A binder for this site on the PE domain-containing protein of Mycobacteroides immunogenum has a mixed surface to cover. The target's helices present oily and aromatic side chains, which tend to hide from water, beside charged ones that need either water or a polar partner.

Target sequence: MRTMPNPDAGRISVSLDSMQKVAQTWYNMATSMDGAASKAAALKDISRLEAGPFQYSHQAYINCATYWWTRMCEAHTEFDAIGDTLAAVAATYKREEDEGVHRFKNLY

Starting minibinder, 70 residues long: MSKMKKYREVFEKYAPKVIGNAKALEELSEILAQGLFDYLFSDGDEEKDEKLFERYEKRVKAFIEKVKKQ

Predicted structure:
Amino acid sequence: MRTMPNPDAGRISVSLDSMQKVAQTWYNMATSMDGAASKAAALKDISRLEAGPFQYSHQAYINCATYWWTRMCEAHTEFDAIGDTLAAVAATYKREEDEGVHRFKNLY
Amino acid sequence: MSKMKKYREVFEKYAPKVIGNAKALEELSEILAQGLFDYLFSDGDEEKDEKLFERYEKRVKAFIEKVKKQ
Repeated sequence: MRTMPNPDAGRISVSLDSMQKVAQTWYNMATSMDGAASKAAALKDISRLEAGPFQYSHQAYINCATYWWTRMCEAHTEFDAIGDTLAAVAATYKREEDEGVHRFKNLY
Repeated sequence: MSKMKKYREVFEKYAPKVIGNAKALEELSEILAQGLFDYLFSDGDEEKDEKLFERYEKRVKAFIEKVKKQ
């Protein structure tokens, strides 16, 4: 690693930018899933009240909406966790780069 | 454990192997996104869901081997 100073430094900087952008995309998708989950929950309540005497069709609709609500909640949790992982890796790389620069300055 | 969690765990296992390669990291993240959205919009058939995960994991492993070969 010390024998290849220029290419490694450039790759690390590009990797940090890419990781931050990808992490933000995952956070944006997590926010979208949270919004979709809220809408699914609201639609379940409204549709049950409006369905009235057609319970067999209504129950199938509720099961479908519950299925999607559950998956959207799961997606929110996991998309947010993926973003956290990428952000943490980016922060680790930035800290190691900053420590390398600091040590170089101290030699002078 | 949620079925999406094991997609994330596979991603977390292999992402360090491409961290210094921004293009490879972006492509790996795309493979993860495609796998998760395929699962998210599936019809809930358990056997189909397991096949979707197996396909995703196979794609990740194949991609990593390609990157190692250059």

All structures and effects here come from computation, and none from experiment. Each design is built from and compared with the reference, the best binder so far.

## Design 1: A22E and L25E

With A22E and L25E, the design is predicted to bind far worse. In the binder's second helix, Ala22 only grazes target Ser15 and Ser18, while Leu25 rests on target Met19. The variant cannot be placed reliably, but putting charge beside an oily methionine is a plausible cost.

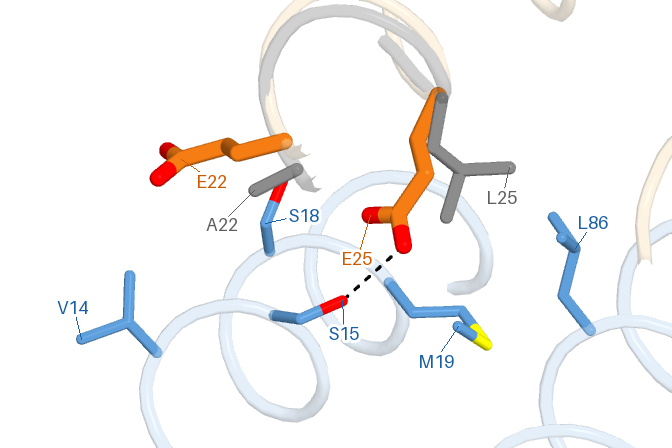
A22E and L25E near target Ser15, Ser18 and Met19, with old side chains gray, new ones orange and target residues blue. The close-ups each come from a single predicted structure, whose polar contacts are dashed; the text counts only contacts that most of the models share.

## Design 2: F11R and A33Q

F11R with A33Q is expected to hurt greatly. The binder's first-helix Phe11 normally meets target Leu86, and its second-helix Ala33 meets target Trp26. No dependable complex emerges, perhaps because both hydrophobic contacts now face polar replacements.

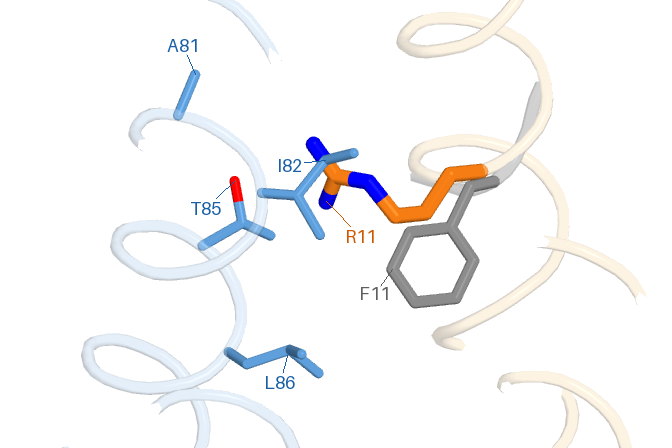
F11R overlaid on the reference pose, near target Ala81, Ile82, Thr85 and Leu86.

## Design 3: R8V and A22H

The design carrying R8V and A22H is expected to be a much weaker binder. Arg8, in the binder's first helix, forms a salt bridge with target Glu78 and lies along Ala81 and Ile82. Valine lacks that charge and reach, though without a trustworthy structure the bulkier binder His22 cannot be cleared.

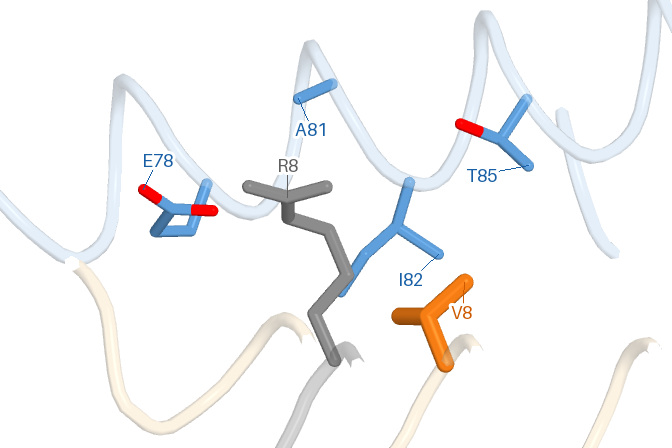
R8V beside target Glu78, Ala81, Ile82 and Thr85.

## Design 4: E12P and Y39G

Combining E12P and Y39G is expected to hurt badly. Binder Glu12 hydrogen-bonds to target Thr85, and binder Tyr39 holds target Arg71 through packing and a backbone hydrogen bond. The new arrangement is uncertain, but proline and glycine can both destabilize helices, so the damage may extend beyond these contacts.

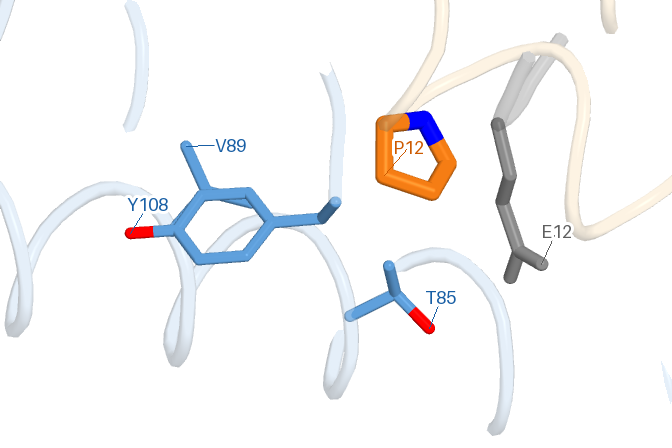
E12P near target Thr85, Val89 and Tyr108.

## Design 5: A22P and L36M

This design, with A22P and L36M, is predicted to bind better. In the binder's second helix, Met36 keeps leucine's contacts with target Trp26 and Phe79 and adds Ile82, perhaps through its longer, flexible chain. Binder Pro22 settles against target Ser15, early in the helix where proline is more easily tolerated. Binder Ile19 gains a backbone hydrogen bond to target Tyr93, while binder Ser29 loses its bond to Trp26. Both substitutions enter the reference, their separate effects unknown.

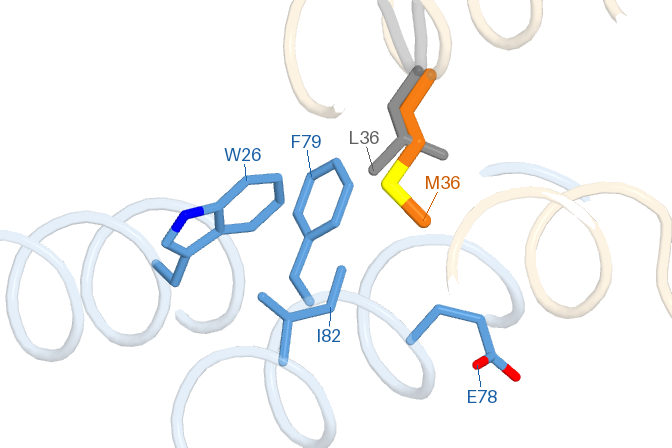
L36M among target Trp26, Glu78, Phe79 and Ile82.

## Design 6: P22K and F37Y

P22K and F37Y give a design expected to be a weaker binder. Binder Lys22 touches target Val14 and Ser18 instead of Ser15, and binder Tyr37 loses phenylalanine's hold on target Met29 and Phe79. The added hydroxyl may suit that oily patch poorly.

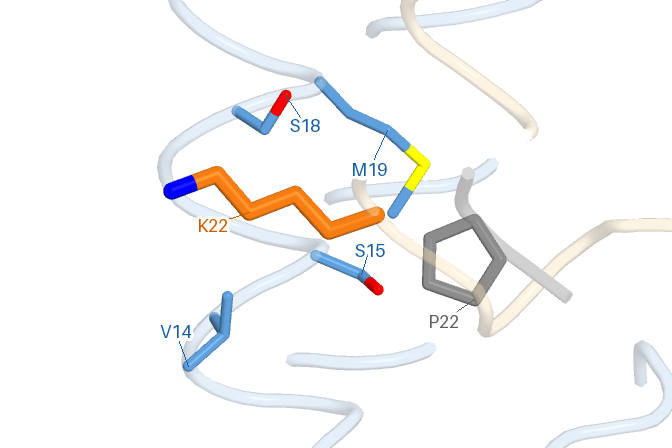
P22K near target Val14, Ser15, Ser18 and Met19.

## Design 7: L32W and Y39E

After L32W and Y39E, the design is predicted to bind far worse. Binder Leu32 fits against target Trp26 and Ile82, where tryptophan may be too large, and Y39E removes the ring lying on target Arg71. With no reliable placement, both explanations remain guesses.

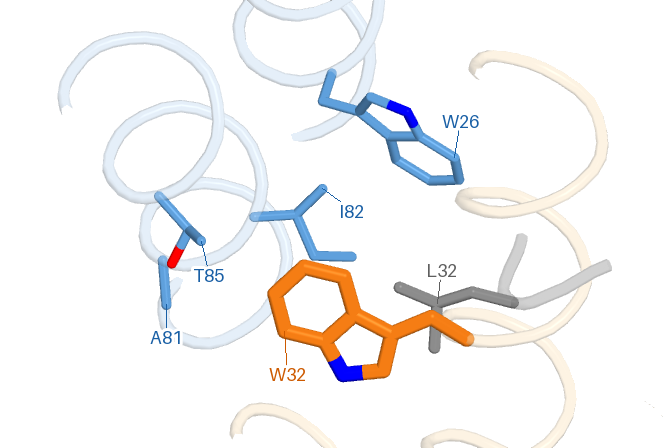
L32W beside target Trp26, Ala81, Ile82 and Thr85.

## Design 8: S2R and L40Q

Together, S2R and L40Q are expected to hurt severely. Arg2, near the binder's N-terminus, trades a hydrogen bond to target Glu74 for a salt bridge. Binder Gln40 hydrogen-bonds to target Arg71 but gives up leucine's contact with Met33, and the following loop loses bonds to target Arg71 and Tyr67. The new polar contacts apparently cannot repay these losses.

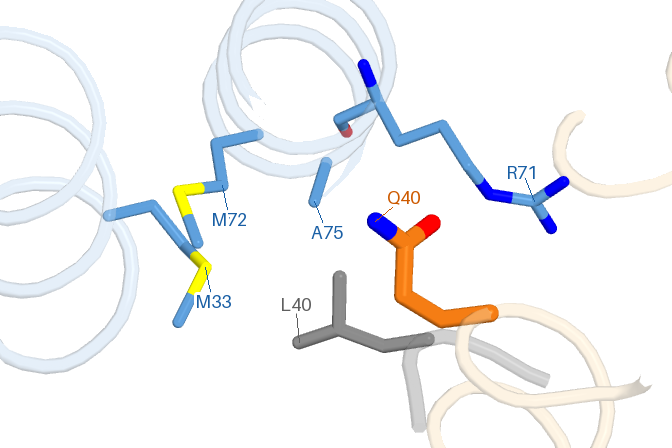
L40Q near target Met33, Arg71, Met72 and Ala75.

## Design 9: K5E and P22A

K5E with P22A leaves predicted binding about the same, so neither is kept. Binder Glu5 still touches target Glu78, despite their like charges. Binder Ala22 retains target Ser15 and adds Tyr93, suggesting that proline is dispensable.

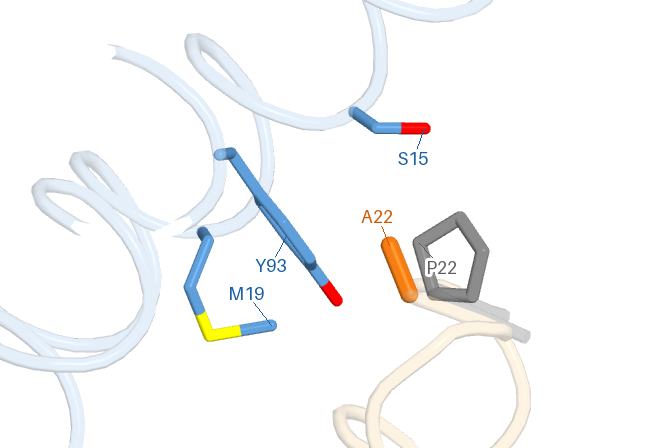
P22A beside target Ser15, Met19 and Tyr93.

## Design 10: R8N and A33L

R8N and A33L together are expected neither to help nor to hurt, and the reference stands. Binder Asn8 replaces the salt bridge to target Glu78 with a hydrogen bond and still touches Ile82. Binder Leu33 reaches target Met29 as well as Trp26. A neutral partner may satisfy Glu78, or the extra packing may offset a loss.

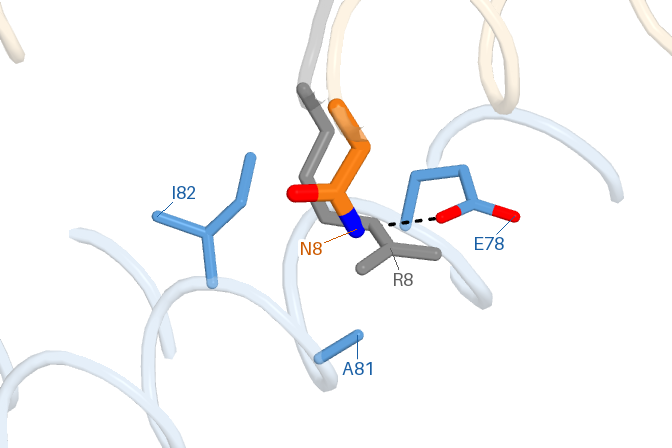
R8N near target Glu78, Ala81 and Ile82.

## Design 11: P22A and D49F

With P22A and D49F, the design is predicted to bind about as well, and is set aside. Phe49, in the binder's third helix, loses aspartate's salt bridge to target Arg71. New backbone hydrogen bonds, including binder Ala22 to target Tyr93 and binder Leu40 to Arg71, may compensate.

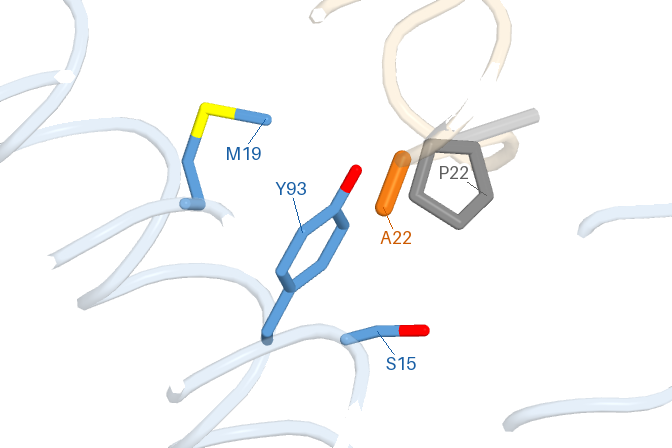
P22A with target Ser15, Met19 and Tyr93.

## Design 12: M4W and A33S

M4W plus A33S is expected to help, and both join the reference. Trp4, in the binder's first helix, keeps methionine's contacts with target Glu74, Ala75 and Glu78 and adds a hydrogen bond to Glu74. Its broad ring may cover the glutamates' nonpolar stems better. Binder Ser33 touches target Trp26 as alanine does, and contacts also shift around binder Ile19, so the credit cannot be assigned.

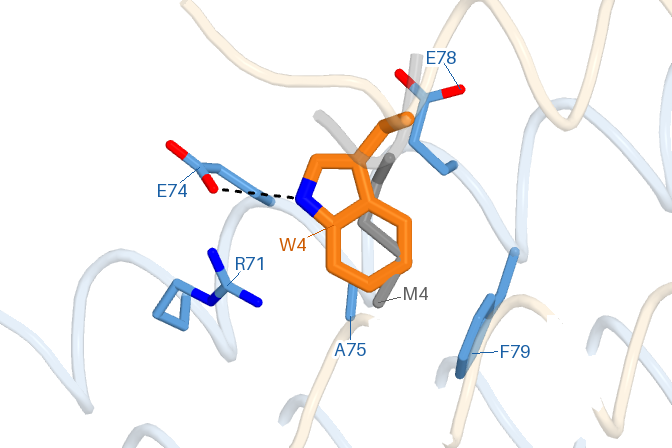
M4W against target Glu74, Ala75 and Glu78.

## Design 13: W4F and A15L

The design with W4F and A15L is expected to be a stronger binder, and becomes the reference. Binder Phe4 covers the same target residues without the hydrogen bond, suggesting that a plain ring suffices. Farther along the helix, Leu15 reaches target Leu86 where alanine makes no lasting contact, plausibly extending the hydrophobic interface. Binder Leu25 also picks up target Ser18 and Val22.

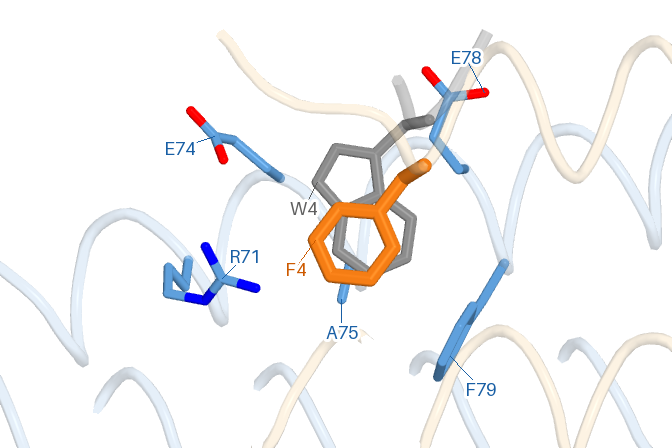
W4F against target Glu74, Ala75 and Glu78.

## Design 14: K5M and S33R

K5M and S33R are expected to make little difference, and are not carried forward. Binder Met5 touches target Glu78 as lysine does, again suggesting that charge matters little there. Binder Arg33 keeps target Trp26 and adds Met29, with no evident net benefit.

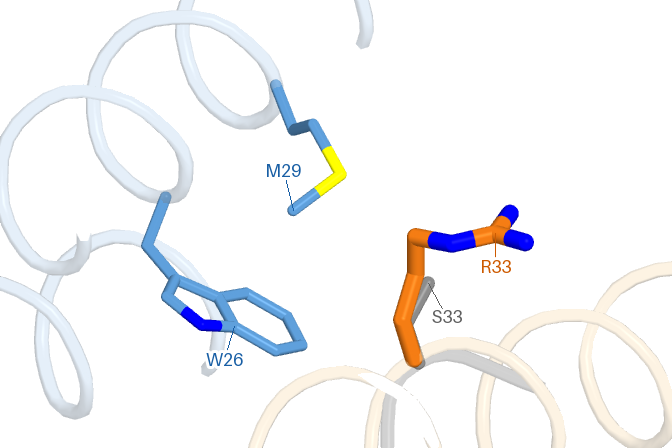
S33R beside target Trp26 and Met29.

## Design 15: R8I and S29R

R8I and S29R yield a design predicted to bind far worse. Binder Ile8 cannot form arginine's salt bridge to target Glu78, while binder Arg29 puts a long, charged chain where serine now hydrogen-bonds to target Trp26 again. Either could be responsible, and there is no credible structure to decide between them.

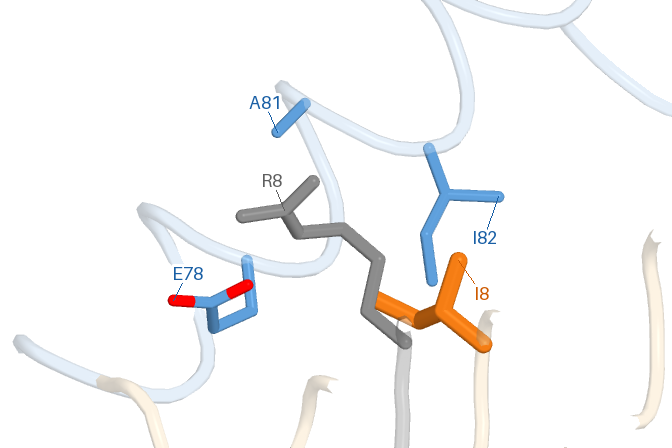
R8I near target Glu78, Ala81 and Ile82.

## Design 16: L25E and F41Y

Pairing L25E with F41Y is expected to hurt. Binder Glu25 keeps target Met19 and hydrogen-bonds to Tyr93, but loses leucine's contacts with Ser18 and Val22. Binder Tyr41 lets go of target Trp68, which phenylalanine touches. Added polarity seems to cost packing at both ends of the second helix.

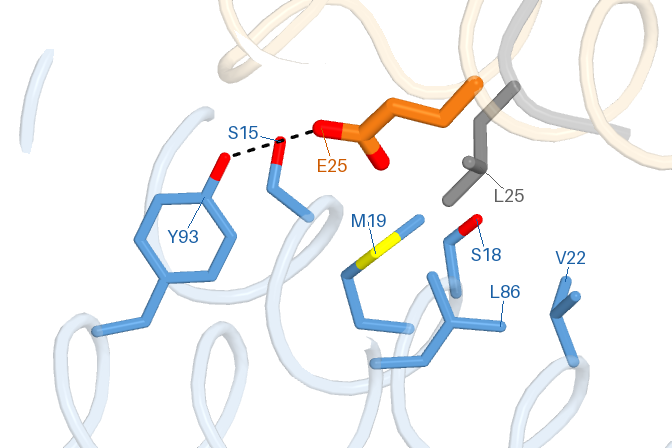
L25E among target Ser18, Met19, Val22 and Tyr93.

## What this target wants

The best overall is design 13, which carries M4F, A15L, A22P, A33S and L36M and is predicted to bind far better than the start.

Final sequence: MSKFKKYREVFEKYLPKVIGNPKALEELSEILSQGMFDYLFSDGDEEKDEKLFERYEKRVKAFIEKVKKQ

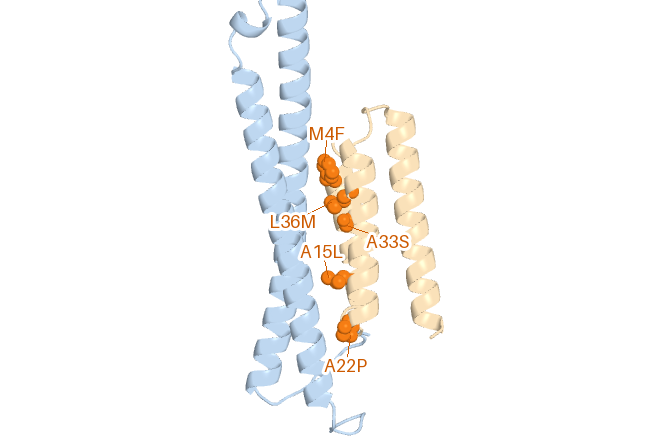
The final complex, with the target pale blue, the binder pale orange and side chains that differ from the start as orange spheres.

The predictions favor a broad hydrophobic face across two binder helices, although paired substitutions make each preference an inference. On the first helix, that means an aromatic ring at position 4 over target Glu74, Ala75 and Glu78, and binder Phe11 and Leu15 against target Leu86. Binder position 8 appears to need a hydrogen-bond donor for Glu78, such as arginine or asparagine.

On the second helix, the predictions favor binder Leu25 against target Met19 and Val22, and binder Leu32 and Met36 against target Trp26 and Ile82. Binder Phe37, Tyr39, Leu40 and Phe41 continue the face, meeting target Phe79, Arg71, Met33 and Trp68 respectively.

Binder positions 5, 33 and 49 look tolerant, and 22 accepts alanine or proline. The changes to avoid appear to be added charge or polarity on the hydrophobic face, even a tyrosine hydroxyl at 37 or 41, extra bulk at 29 or 32, and helix breakers at 12 or 39.